# Substitutions in a minibinder against a Bacteroidota/Chlorobiota nucleotidyltransferase

The target is a nucleotidyltransferase from the Bacteroidota/Chlorobiota group, possibly one domain of it.

Target sequence: MDKKYALNIAKRFSAEIKNIISAENVILFGSYAKGNYHKWSDIDIAIIVKNSNFDYFDIYKKLGAITLKLDTRIEPIIMDRTKDYSGFIESIKKEGIVIRS

Starting binder sequence: MSEAARRAAALARFRRRLEELAEQIIAKAKREGNLSLAAQYSFKLVKVYSEEVAEDEDGHFTEEERQRAREAVIEMMDEVLAELRKLR

Every structure, and every gain, loss or lack of change described here, is computed rather than measured.

## 1. Ala39 to Trp and Glu55 to Met

The starting design is the first template, the best design so far against which a mutant is compared. In its second helix, Ala39 rests on target Tyr56 and Phe57, and Glu55 on target Trp40. With both substituted, the modelled interface deteriorates.

Trp39 adds target Tyr60 and Met55 keeps its partner, but binder Ser36, Gln40 and Met77 lose contacts. The bulky indole may hold the helix off the surface, although neither substitution is tested alone.

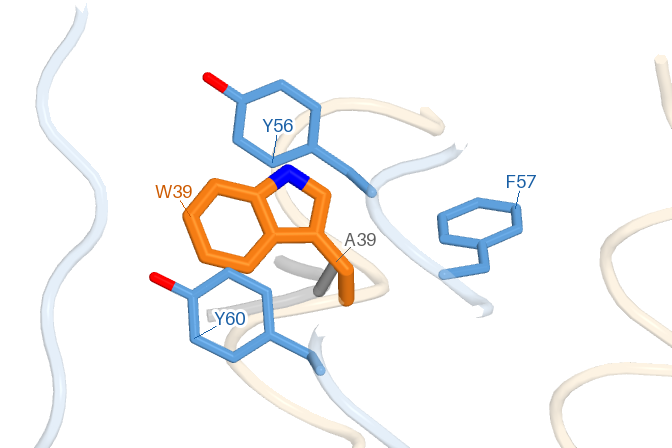
Ala39 to Trp beside target Tyr56, Phe57 and Tyr60, with the old side chain gray, the new one orange and target residues blue. Each close-up shows one of several predicted models, with close polar atoms joined by dashes; some don't hold up in repeat predictions, and the text doesn't count them.

## 2. Glu57 to Ile

Binder Glu57, in a loop, forms a salt bridge with target Lys39 and leans on target Trp40. Isoleucine leaves the modelled interface essentially unchanged. It only grazes the lysine, so the lost salt bridge probably contributes little.

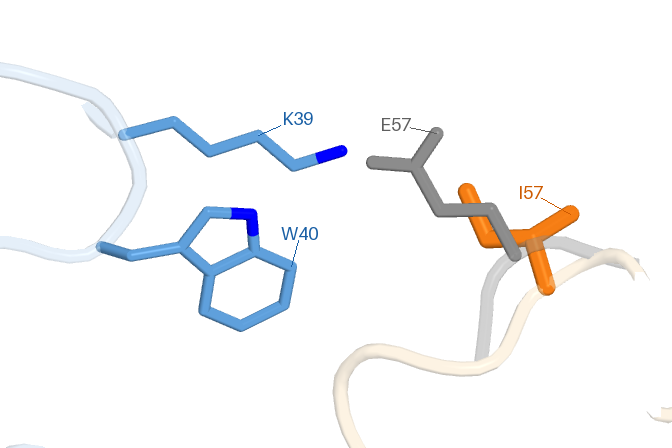
Glu57 to Ile, with target Lys39 and Trp40.

## 3. Asp78 to Leu

In the binder's third helix, Asp78 lies against target Lys61 and pairs with its charge. The modelled interface deteriorates in this mutant. Leucine still touches the lysine but cannot form the salt bridge, which suggests that the charge matters here.

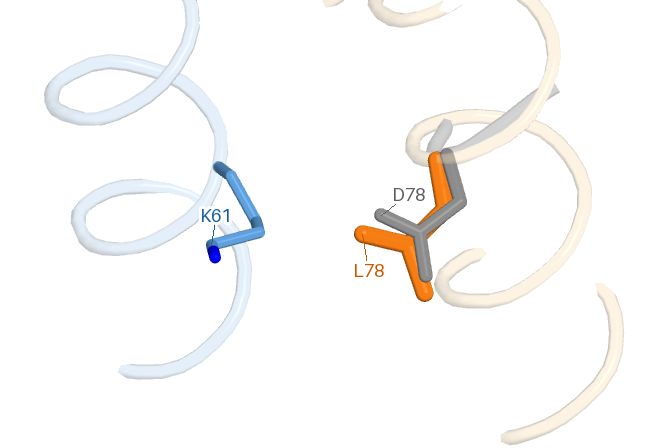
Asp78 to Leu, with target Lys61.

## 4. Ser50 to Thr

Ser50, in the binder's second helix, hydrogen-bonds to target Thr72. The substitution makes little difference to the modelled interface. Threonine retains the hydroxyl and the bond, and an added bond to the backbone of Thr72 brings no evident benefit.

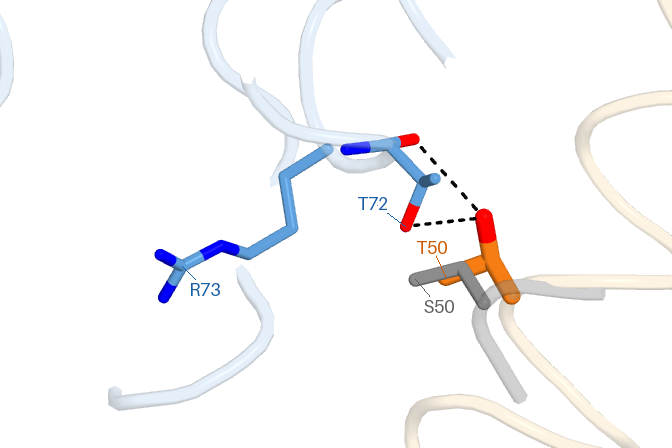
Ser50 to Thr, with target Thr72 and Arg73.

## 5. Ser36 to Gly and Gln40 to Val

These residues of the binder's second helix touch target Tyr56 and Tyr60, respectively. The modelled interface holds steady. Gly36 has no lasting contact, Val40 stays on Tyr60, and binder Arg88 gains a salt bridge with target Asp55. Neither original side chain seems essential, though opposing effects could cancel.

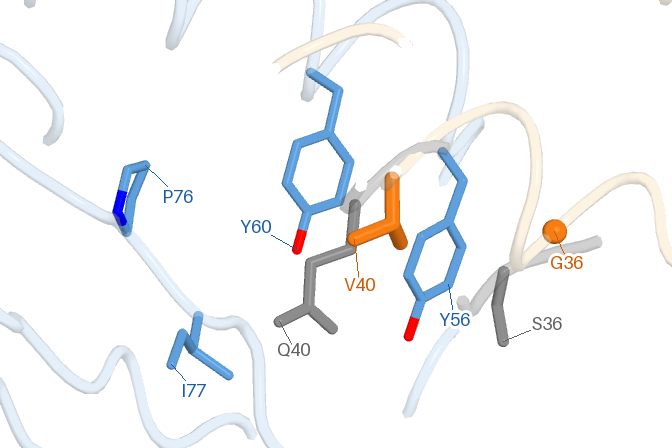
Ser36 to Gly and Gln40 to Val, with target Tyr56, Tyr60, Pro76 and Ile77.

## 6. Leu35 to Asp and Ser36 to Glu

In the binder's second helix, Leu35 just brushes target Phe57, while Ser36 touches target Tyr56. Here the modelled interface improves, and the mutant becomes the template.

Asp35 settles against Phe57, Glu36 stays on Tyr56, and binder Ala39 now also reaches target Tyr60. The helix may sit more closely on this aromatic patch, but the gain cannot be assigned to either substitution.

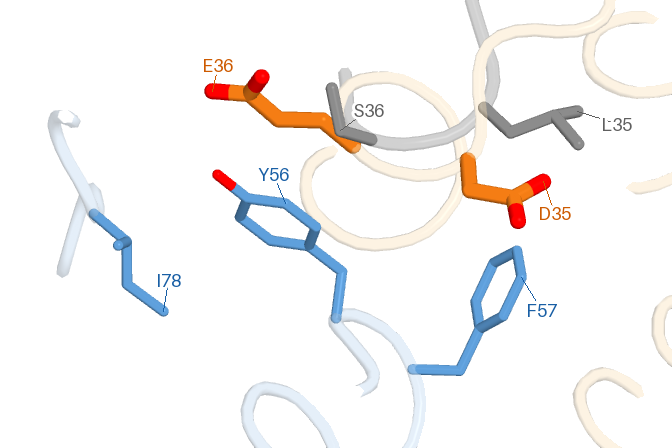
Leu35 to Asp and Ser36 to Glu, with target Tyr56, Phe57 and Ile78.

## 7. Gln40 to Asn and Met77 to Asp

Binder Gln40 rests on target Tyr60, and Met77, in the third helix, lightly touches target Tyr60 and Lys61. The modelled interface deteriorates sharply.

No reliable binding arrangement emerges, so new contacts cannot be described. Placing a charge in a largely nonpolar part of the interface is a plausible cause, and both new residues are poorer helix formers.

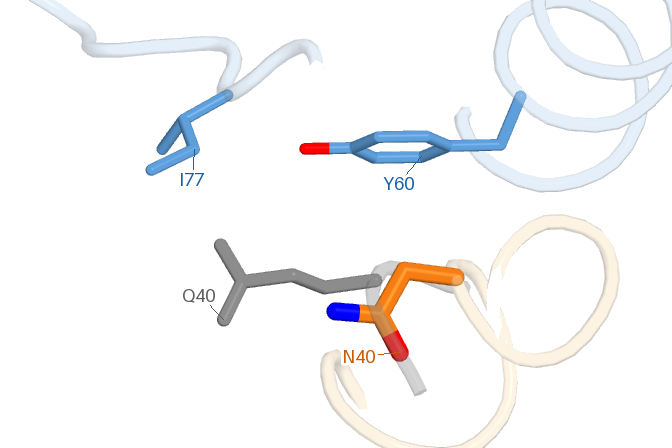
Gln40 to Asn, with target Tyr60 and Ile77.

## 8. Ser50 to Leu

The template's Ser50 is hydrogen-bonded to target Thr72. With leucine, the modelled interface stays much the same. Leu50 lies against target Thr72 and Arg73, while binder Lys47 loses a hydrogen bond to the Arg73 backbone. Added packing may offset the lost polar contacts.

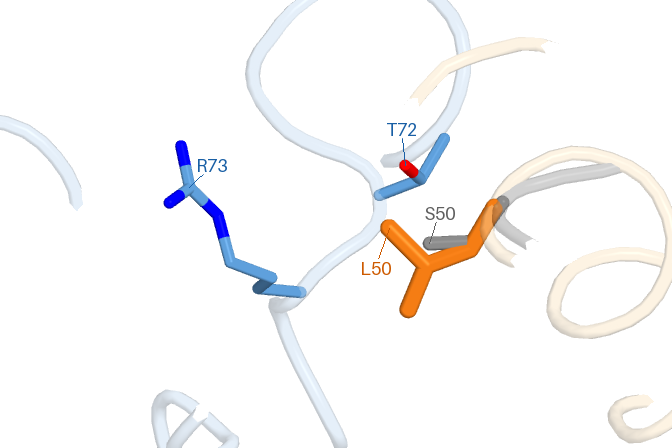
Ser50 to Leu, with target Thr72 and Arg73.

## 9. Asp35 to Arg

Binder Asp35 sits against target Phe57. Reversing its charge causes the modelled interface to deteriorate. Arginine still touches Phe57, but binder Ala39 loses target Tyr60. The longer side chain may disturb the seating of the helix; the contacts show no direct role for charge.

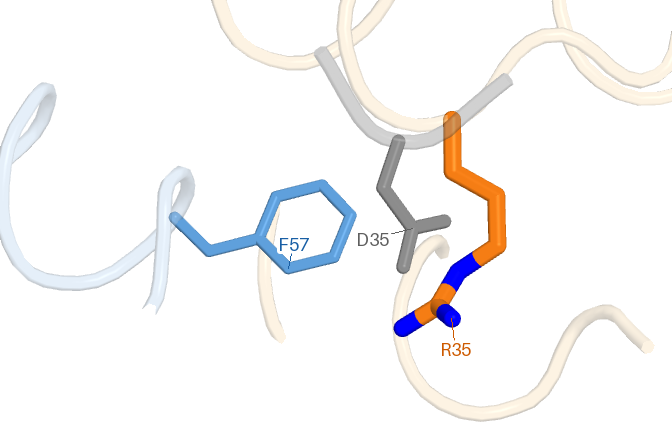
Asp35 to Arg, with target Phe57.

## 10. Gln40 to Ser and Leu81 to Ile

Binder Gln40 contacts target Tyr60, and Leu81, in the third helix, contacts target Phe57. No appreciable change in the modelled interface follows.

Both contacts survive, and Ile81 also reaches target Lys61. Small gains elsewhere, including a hydrogen bond from binder Glu36 to target Tyr56, yield no net advantage. Both positions appear tolerant.

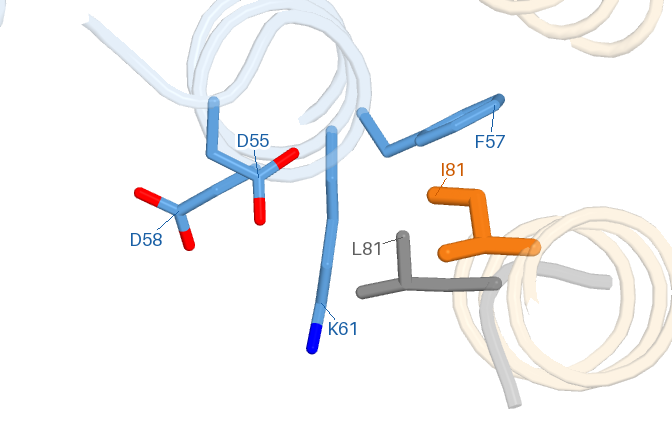
Leu81 to Ile, with target Asp55, Phe57, Asp58 and Lys61.

## 11. Glu36 to Asp

Binder Glu36 lies along target Tyr56. When it is shortened by one methylene, the modelled interface deteriorates. Asp36 still touches the tyrosine, but binder Val46 loses target Thr72. The local contacts do not explain the result; a carboxylate held closer to the backbone may suit this helical site less well.

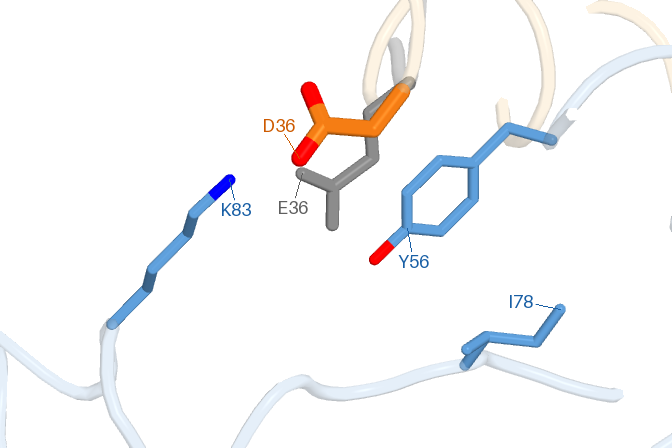
Glu36 to Asp, with target Tyr56, Ile78 and Lys83.

## 12. Ala39 to Pro and Arg70 to Leu

Binder Ala39 nestles among target Tyr56, Phe57 and Tyr60, while Arg70, in the third helix, touches target Leu68. This mutant shows a large deterioration of the modelled interface.

Both new residues keep these partners, yet binder Asp35, Val46 and Lys47 each lose a contact. Proline lacks the amide hydrogen a helix needs and probably distorts the second helix, although Leu70 may also contribute.

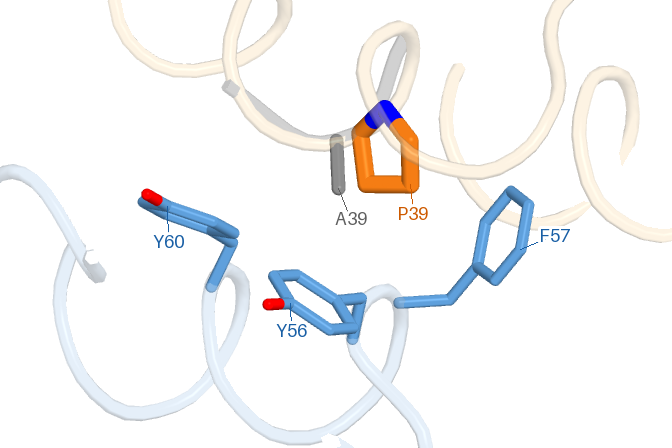
Ala39 to Pro, with target Tyr56, Phe57 and Tyr60.

## 13. Leu81 to Val

Binder Leu81 presses on target Phe57. The modelled interface is about the same with valine, which keeps that contact, although binder Asp78 no longer packs against target Lys61. Branched aliphatic residues seem largely interchangeable here.

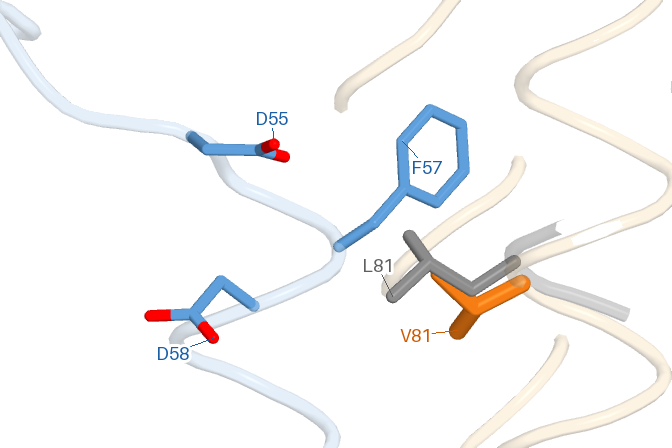
Leu81 to Val, with target Asp55, Phe57 and Asp58.

## 14. Ser50 to Lys

Binder Ser50 offers a hydrogen bond to target Thr72. With lysine the modelled interface improves, and this mutant is the next template.

Lys50 runs along target Thr72 and Arg73, forms a salt bridge with target Asp42 and hydrogen-bonds to the backbone of target Trp40. Binder Val46 loses its touch on Thr72. Reach combined with positive charge, which serine, threonine and leucine lack, probably explains the gain.

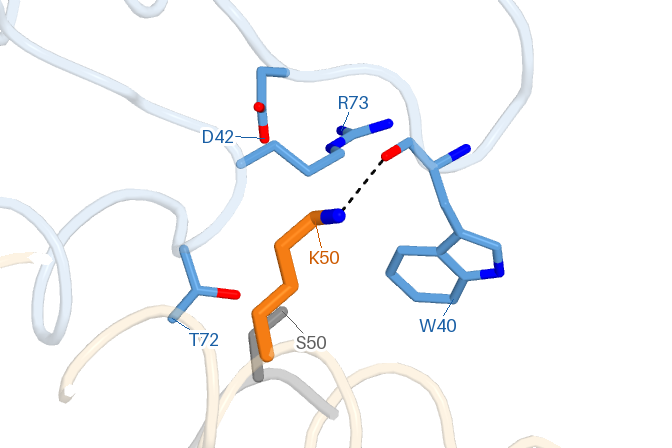
Ser50 to Lys, with target Trp40, Asp42, Thr72 and Arg73.

## 15. Leu84 to Val

Leu84, late in the binder's third helix, touches target Phe57. The modelled interface improves, and the substitution is carried forward.

Val84 keeps the contact. The target ring gains binder Ile25, Ala29 and Ala38 as neighbours and loses binder Arg85 and Arg88. The smaller side chain apparently lets Phe57 sink into a pocket between the helices.

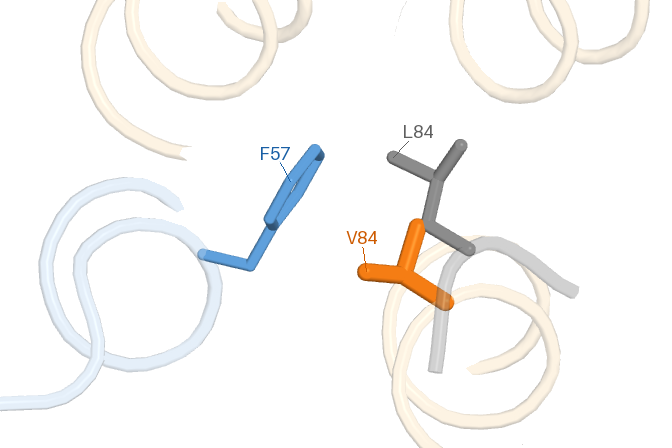
Leu84 to Val, with target Phe57.

## 16. Ile25 to Glu and Glu57 to Phe

Ile25, in the binder's first helix, touches target Phe57, while the binder's own Glu57 only skims target Trp40. Together, the substitutions make the modelled interface deteriorate.

The new phenylalanine lies on Trp40, but Glu25 makes no stable contact, and binder Ala29 and Ser42 also lose the target's Phe57. A charge in the pocket wall is the likelier cause, though it is not isolated.

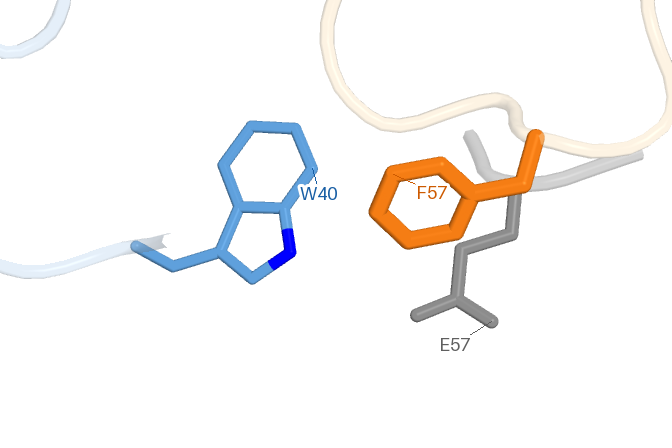
Binder Glu57 to Phe, with target Trp40.

## 17. Ile25 to Thr

Binder Ile25 lines the pocket around target Phe57. Threonine has a neutral effect on the modelled interface, and the template is retained. Thr25 still touches the ring, so a smaller, uncharged, β-branched residue seems sufficient.

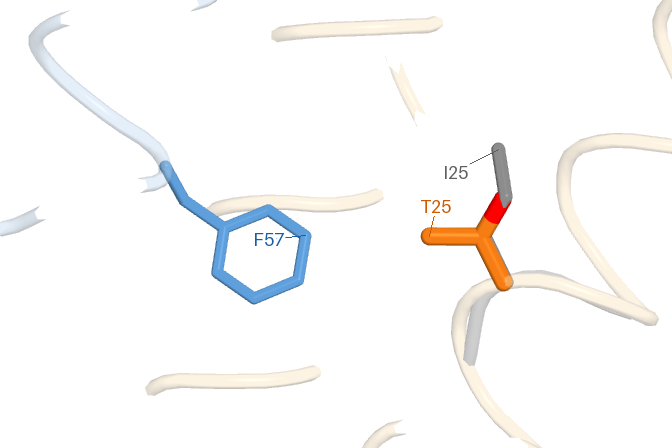
Ile25 to Thr, with target Phe57.

## The best design and what the target wants

The best design is mutant 15, which carries Leu35 to Asp, Ser36 to Glu, Ser50 to Lys and Leu84 to Val. Its interface is confidently predicted and improves greatly on that of the starting design.

Final binder sequence: MSEAARRAAALARFRRRLEELAEQIIAKAKREGNDELAAQYSFKLVKVYKEEVAEDEDGHFTEEERQRAREAVIEMMDEVLAEVRKLR

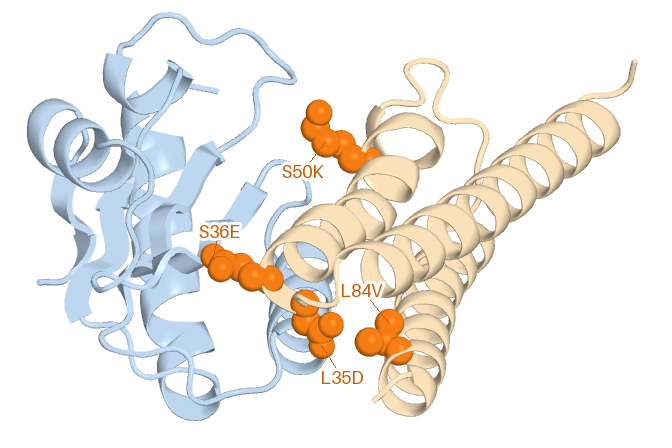
The final complex, with the target pale blue, the binder pale orange and the side chains that differ from the start as orange spheres.

The predictions favor a roomy, mostly nonpolar pocket for target Phe57. Binder Ile25, Ala29, Ala38, Ala39, Ser42, Val80, Leu81 and Val84 surround the ring. Valine is preferred to leucine at 84, position 81 accepts leucine, isoleucine or valine, and position 25 accepts isoleucine or threonine.

Binder Phe43, Val46, Tyr49, Val73 and Ile74 cover the adjoining surface around target Gly64, Thr67 and Leu68. They are never substituted, so their importance is inferred from contacts alone.

Around this core, the predictions favor complementary charges: lysine at binder position 50, joining Lys47 at target Asp42, and aspartate at 78 for target Lys61. In the final model, binder Glu36 pairs with target Lys83 and hydrogen-bonds to target Tyr85. Binder Asp35 is preferred to arginine despite lying near the like charge of target Asp55.

The predictions argue against arginine at binder position 35, aspartate at 36 and leucine at 78. On the weaker evidence of double mutants, a design should also avoid tryptophan or proline at 39 and acidic residues at 25 or 77.